The target is a DUF551 domain-containing protein from Acinetobacter.

Target sequence: MEWISVEAEKPKRNKNVLLNCILRKNGRPLTCIGFWSIEPDEEPVFVLDDNFTELKGVTHWMPLPEPPKN

Starting nanobody, numbered sequentially along the chain: EVQLVESGGGVVQPGGSLRLSCAASGFNSKRRIMYWYRQAAGIERELIAAIVSKTSTVYVDSVKGRFTISRDNSENTMYLQMNSLRAEDTGLYYCARPSRYSPSLSPEDLGIWGQGTLVTVSS

Predicted starting complex, target first:
């Protein structure tokens, strides 16, 4: 699996993916689960899945792995 | 069209129960912070309860233990279960969604409101 640049391609809308971002306050990387939100009444943004907060500074994404088989 | 519609209000005796609904259309409410407000006559709207994350809800002290938010994501609907109702719970009940993906307690930041549903608690 490889990181995909958000400048090259956006993930499928509203689908949870792995995101990498650079935090503005300290420049440190953060990897988290979130989605590319497209809603008719708002600009598209990346959103953190856990607490529904807009995530700024997203640089790359990749698909989440398939769940483990049992 | 983004829209919220409340329902389920009515007249109930003190100690009674009601379940309010907030039906959302034009957006997926399961991925949004959502609020319940109420407004008694002559008073500004007040926050009473909120869904603030995937797993967390918050309540003001006056309703804790009596009111419970829930949602049915397959119906795009949020609920407010109100038990042990009191006369001071009388008012217009609104649901709201913030205009952005951040928590906000300011009414001017809550860009989408329903029209409200009336709850009257009287003997």
């Amino acid at each position: 699996m490889e990181w995909i640049s958000v400048e090259a391609e956006k993930p499928k809308r509203n689908k949870n993916v792995l995101l990498n971002c650079i935090l503005r306050k300290n420049g440190r990387p953060l990897t988290c689960i979130g989605f590319w939100s497209i809603e008719p009444d708002e600009e598209p943004v990346f959103v953190l899945d856990d607490n529904f907060t807009e995530l700024k500074g997203v640089t790359h994404w990749m698909p989440l792995p398939e769940p483990p088989k049992n | 069209e983004v829209q919220l519609v409340e329902s389920g209000g009515g007249v109930v005796q003190p100690g009674g129960s009601l379940r309010l609904s907030c039906a959302a259309s034009g957006f997926n409410s399961k991925r949004r912070i959502m609020y319940w407000y109420r407004q008694a006559a002559g008073i500004e709207r007040e926050l009473i309860a909120a869904i603030v994350s995937k797993t967390s809800t918050v309540y003001v002290d006056s309703v804790k233990g009596r009111f419970t938010i829930s949602r049915d994501n397959s119906e795009n609907t949020m609920y407010l279960q109100m038990n042990s109702l009191r006369a001071e719970d009388t008012g217009l009940y609104y649901c709201a969604r913030p205009s952005r993906y951040s928590p906000s307690l300011s009414p001017e930041d809550l860009g989408i409101w329903g029209q409200g549903t009336l709850v009257t608690v009287s003997s």

All structures and binding outcomes here are computed predictions, and none has been measured in an experiment.

The first candidate combines G26Y, R97N and Y101W, and it ranks far worse than the starting design. In the starting CDR3, R97 forms salt bridges with target D41 and E42, while Y101 hydrogen-bonds to target S37 and lies against V45, V47 and F52. G26 only grazes the target. Losing the charge at 97 or enlarging the ring at 101 could hurt, but the variant has no reliable pose and the effects cannot be separated.

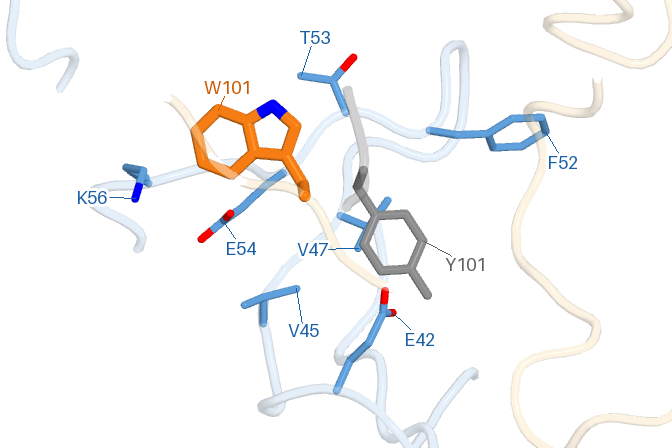
Y101W laid onto the earlier pose, with the old side chain in gray, the new one in orange and target residues including V45, V47 and F52 in blue. Each close-up shows one of several predicted models, with close polar atoms joined by dashes; the description keeps to bonds found in a majority of the models.

With the starting design still the current lead, G26N, R32F and S99T together are predicted to impair binding. R32 in CDR1 pairs with target E42, a salt bridge that phenylalanine cannot make, whereas G26 and S99 hardly reach the target. The new complex is too uncertain to show which substitution matters.

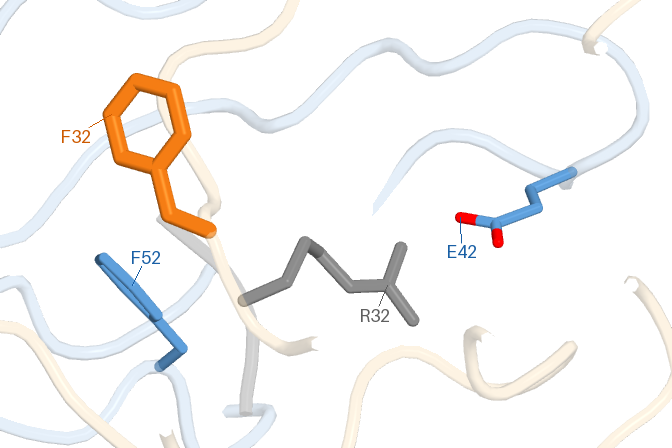
R32F beside target E42 and F52.

R31Y alone scores below the current lead. This CDR1 arginine hydrogen-bonds to target N16 and the backbone of N14, rests on F35 and forms a salt bridge with D49. The tyrosine variant cannot be placed with confidence, but a neutral ring seems unlikely to replace that mix of charge and hydrogen bonding.

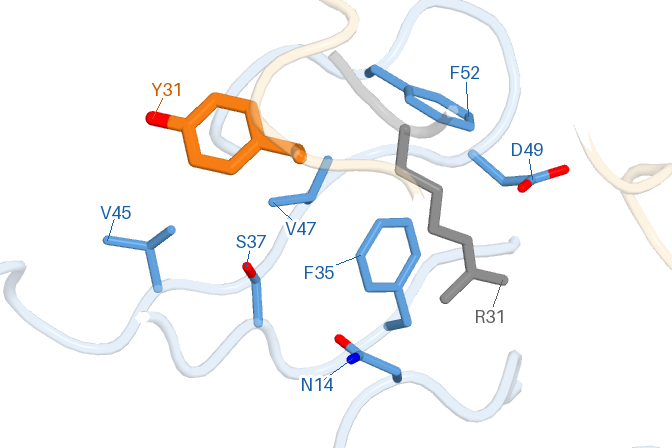
R31Y with target residues including N14, F35 and D49.

Combining F27R, R32Y and P98Y is predicted to diminish binding sharply. Binder F27 and P98 only brush target E39 and E42, respectively, and replacing R32 removes its salt bridge to E42. No dependable pose emerges. The phenylalanine and proline may help shape CDR1 and CDR3, though this candidate isolates neither.

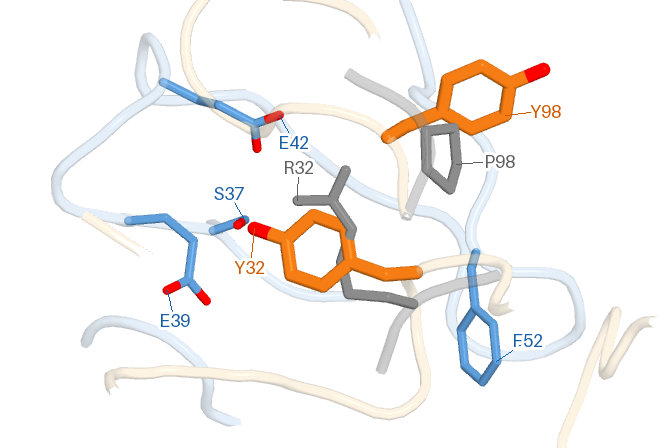
R32Y and P98Y laid onto the earlier pose, near target S37, E39, E42 and F52.

A candidate carrying R31L, R32E and K54N ranks far worse. It removes the positive charges that R31 and CDR2 residue K54 offer to target D49, and puts an acid where R32 meets target E42. The variant's placement is uncertain, but a poorer charge match with this acidic surface is a plausible reason for the combined result.

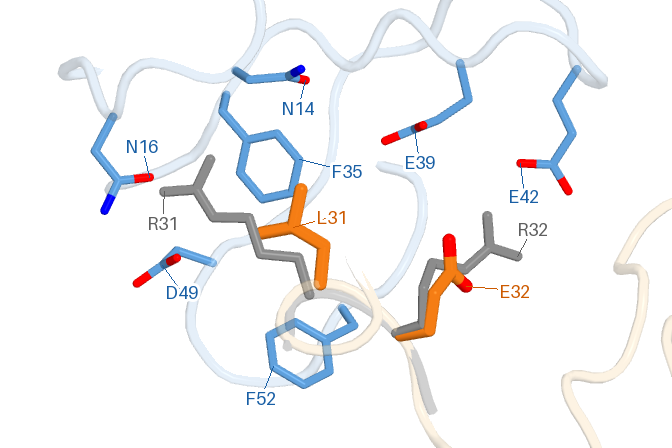
R31L and R32E laid onto the earlier pose, near target N14, F35, E42 and D49.

R32H scores about level with the current lead and is not kept. Histidine gives up the salt bridge to target E42 and instead hydrogen-bonds to and leans on E39. Meanwhile, binder R100 gains contacts with target F35, S37 and E39, and binder Y101 loses those with S37 and V47. The gains and losses may roughly cancel.

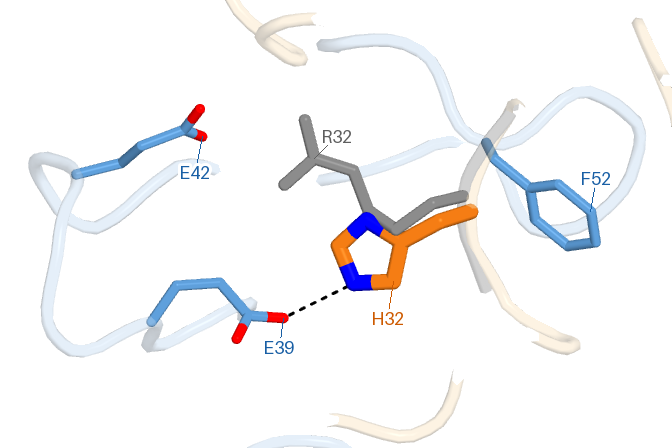
R32H with target E39, E42 and F52.

R100D, in CDR3, is predicted to impair binding severely. The arginine only skims target E42 in the current lead, so lost contacts explain little, and the aspartate variant has no trustworthy pose. Charges act at a distance, however, and a carboxylate here could be repelled by the target's acidic loop from E39 to E42.

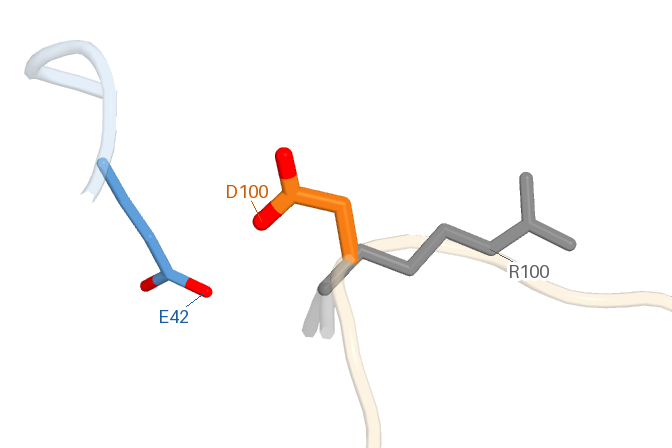
R100D laid onto the earlier pose beside target E42.

The CDR1 substitution F27H scores far below the current lead. F27 makes only glancing contact with target E39, and the histidine variant is not confidently positioned. The contacts do not explain so large a drop. One possibility is that the hydrophobic ring supports the shape of its own loop.

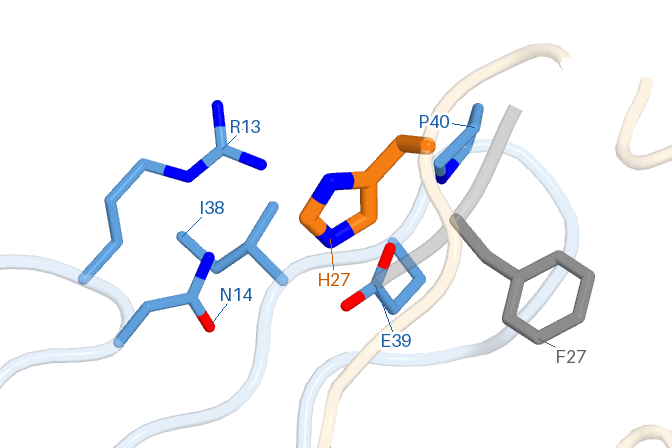
F27H laid onto the earlier pose, near target N14, I38, E39 and P40.

Together, K30R, I33R and Y101R rank far better, and this candidate becomes the current lead. Where I33 rests on target F52, R33 also reaches T53 and hydrogen-bonds to the backbone of N51. Position 30 stays peripheral. R101 gives up the tyrosine's broad contacts and only brushes the target, but binder R100 now engages target F35 and S37, and binder R97 adds a salt bridge to E39. The longer reach at 33 and the extra positive charge could both help, though this comparison cannot divide the credit.

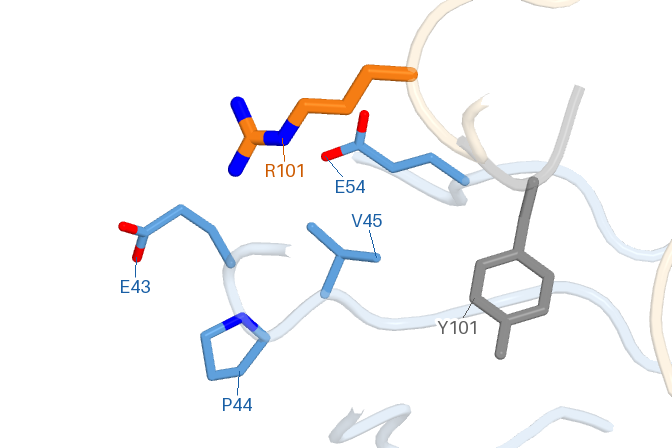
Y101R with the old binder laid onto the new pose, near target E43, P44, V45 and E54.

Adding L110M is predicted to improve binding, and it is carried forward. Neither leucine nor methionine at this CDR3 position touches the target consistently. The visible change is elsewhere: binder R101 takes over target F35 and S37 from R100 and forms a salt bridge with E39. This suggests an indirect effect on how CDR3 sits.

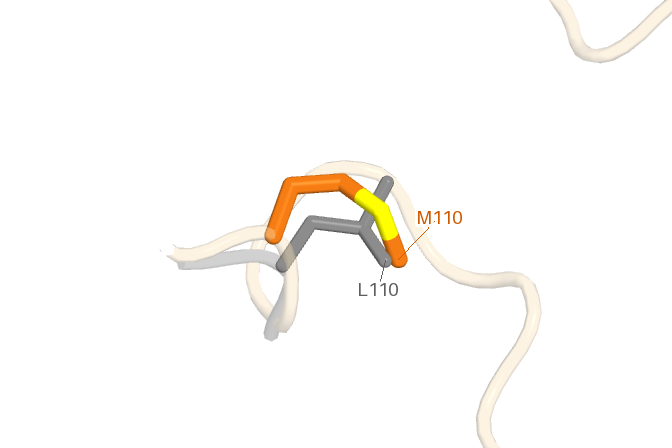
L110M, with no target residue close enough to be drawn.

On this updated lead, R31Y ranks worse. Tyrosine lies against target N14 and F35 but loses the arginine's hydrogen bonds and its salt bridge to D49. In CDR2, S53 and K54 also lose contact with target N51 and D50, respectively. New contacts from binder R100 to target S37 and E42 apparently do not compensate.

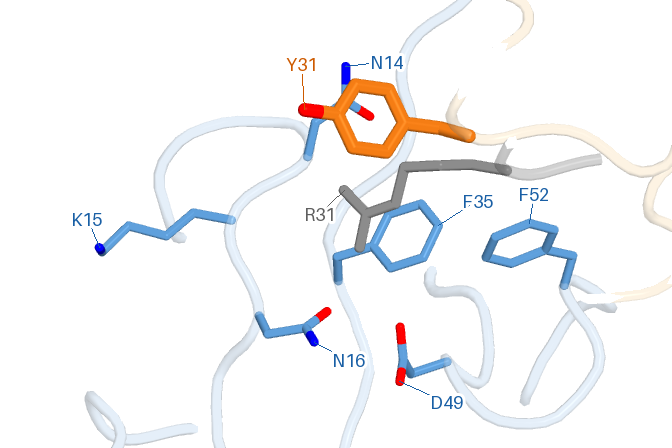
R31Y among target N14, N16, F35 and D49.

R100Y leaves predicted binding essentially unchanged, so R100 stays. The tyrosine keeps the backbone hydrogen bond to target E42, spreads across F35, S37, V45, V47 and F52, and bonds to the backbone of E54. However, binder R101 loses target F35 and S37 while gaining V45 and a salt bridge to E54, and binder R32 loses a bridge to E39. Positions 100 and 101 seem to compete for one patch, so more contacts at one need not mean a net gain.

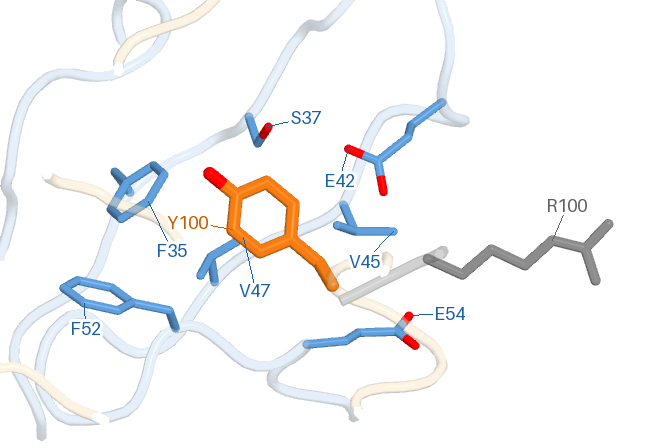
R100Y with target F35, S37, V45, V47 and F52.

R33M is predicted to diminish binding greatly. Methionine cannot donate the hydrogen bond to the backbone of target N51, and it scarcely touches F52 and T53, where arginine packs. Binder R100, R101 and P103 lose contacts too. This isolates R33 as important in the current lead and suggests that a long, flexible side chain needs the polar, charged tip as well.

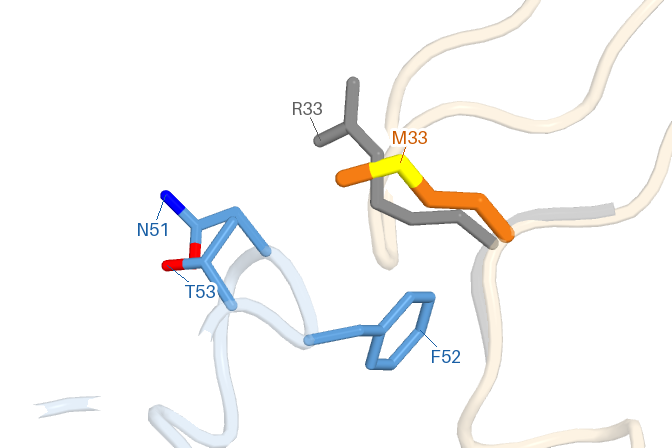
R33M beside target N51, F52 and T53.

R32H, made on the current lead, scores above it and is kept. Salt bridges to target E39 and E42 give way to a hydrogen bond and packing with E39, with no contact changes elsewhere. The same substitution is neutral in the starting design, where Y101 loses contacts as a side effect. Here CDR3 keeps its contacts, which may let the compact ring's fit count as a gain.

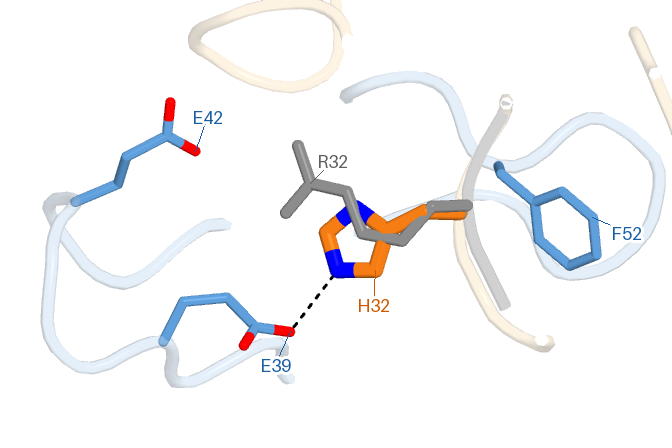
R32H near target E39, E42 and F52.

With H32 in place, R31Y ranks far worse. Tyrosine again offers only packing against target N14 and F35, and CDR2 again loses its hold on target D50 and N51, although binder R100 picks up S37, V47 and F52. A penalty in three backgrounds suggests that this spot needs arginine's charge and hydrogen bonds.

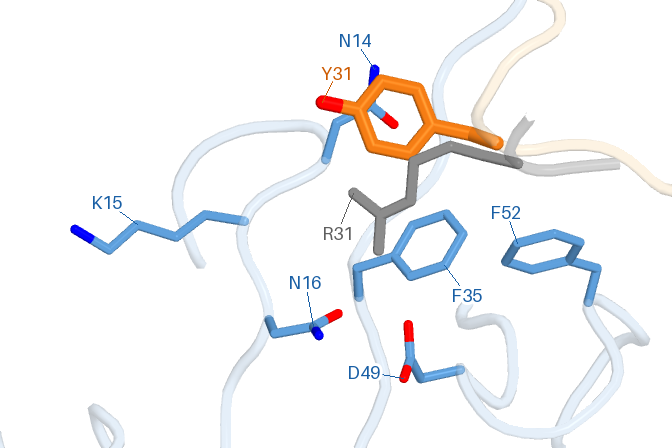
R31Y with target N14, K15, N16, F35 and D49.

P98Y by itself is predicted to impair binding strongly. Proline only grazes target E42 and tyrosine only grazes T53, so direct contacts say little. Further along CDR3, R101 loses target F35, S37 and E39, while R100 takes over the first two and S99 bonds to E42. The rigid proline probably helps set the loop's arrangement.

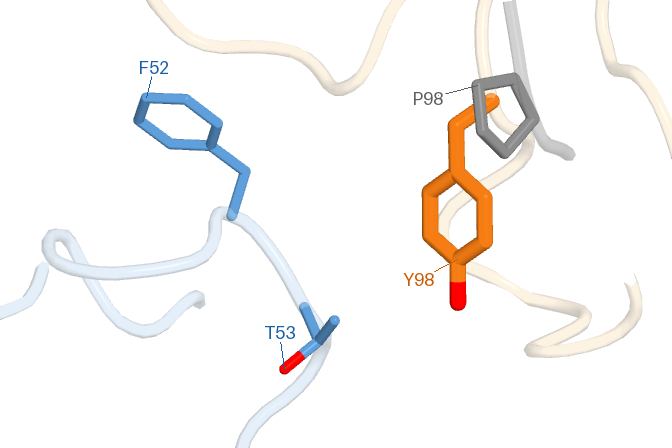
P98Y near target F52 and T53.

The reversion R101Y scores far below the current lead. By now R101 lies across target F35, V47, T53 and E54, hydrogen-bonds to S37, forms a salt bridge with E39 and pairs backbone to backbone with E54. Tyrosine manages only packing on target V45 and a hydrogen bond to the backbone of E43, and binder P103 leaves target T53. Binder R100 fills in at F35, S37 and E39, but that appears to be insufficient.

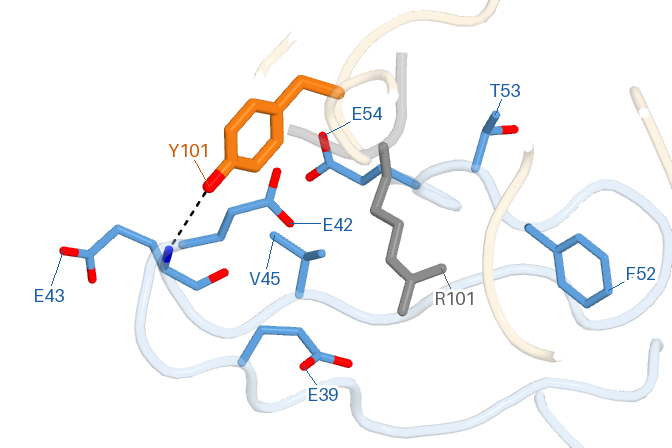
R101Y with target E39, E43, V45, T53 and E54.

S53K, in CDR2, ranks worse. Lysine keeps serine's contact with target N51 and adds packing against D50, but forms no salt bridge. Binder R101 also cedes target F35, S37 and E39 to R100, a shift that the local contacts do not explain. Extra positive charge is therefore not always favored, even beside an aspartate.

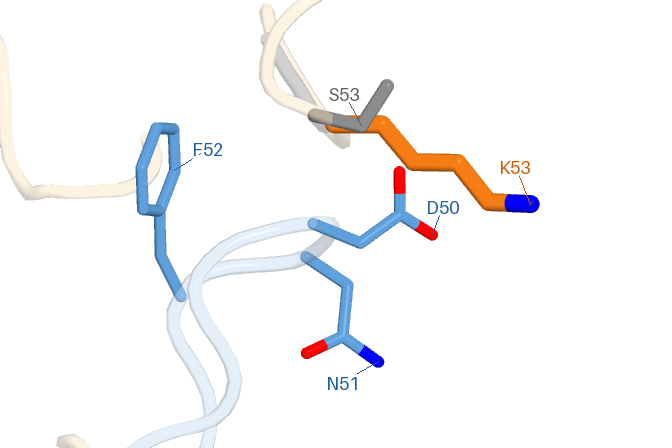
S53K beside target D50, N51 and F52.

The best design overall carries K30R, R32H, I33R, Y101R and L110M. It ranks far better than the starting nanobody, and its interface is predicted with confidence.

Final sequence: EVQLVESGGGVVQPGGSLRLSCAASGFNSRRHRMYWYRQAAGIERELIAAIVSKTSTVYVDSVKGRFTISRDNSENTMYLQMNSLRAEDTGLYYCARPSRRSPSLSPEDMGIWGQGTLVTVSS

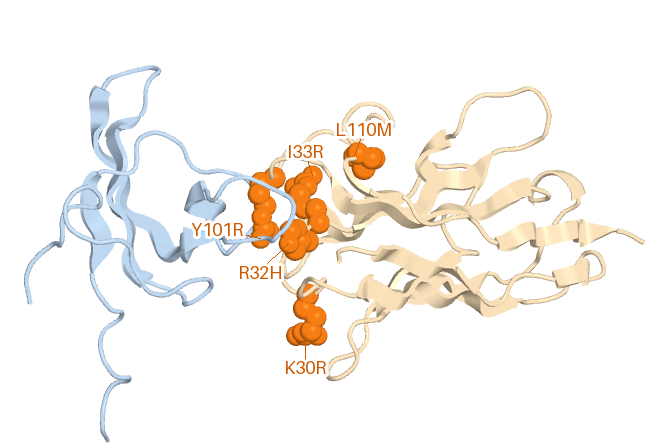
The whole final complex, with the target in pale blue, the binder in pale orange and the side chains that differ from the start as orange spheres.

Against this target, the predictions favor well-placed basic side chains that can also pack and hydrogen-bond. In CDR1, that means arginine at 31 for target N14, N16, F35 and D49, and arginine at 33 for target N51, F52 and T53. Between them, histidine at 32 suits target E39 once the other retained substitutions are present. In CDR2, a small serine at 53 sits against target N51, and K54 engages D49 and D50. In CDR3, R97 pairs with target D41 and E42, and R101 spans the patch around F35, S37 and E39. The case for K54 and R97 is less direct, since neither is changed alone.

The predictions also favor binder F27, P98 and M110, probably for loop shape, as they make little or no contact with the target. They argue against tyrosine at 31 or 98, methionine at 33, lysine at 53, a return to tyrosine at 101, and a negative charge at 100 beside the target's acidic loop. An added contact is best judged alongside what it displaces, especially around R101.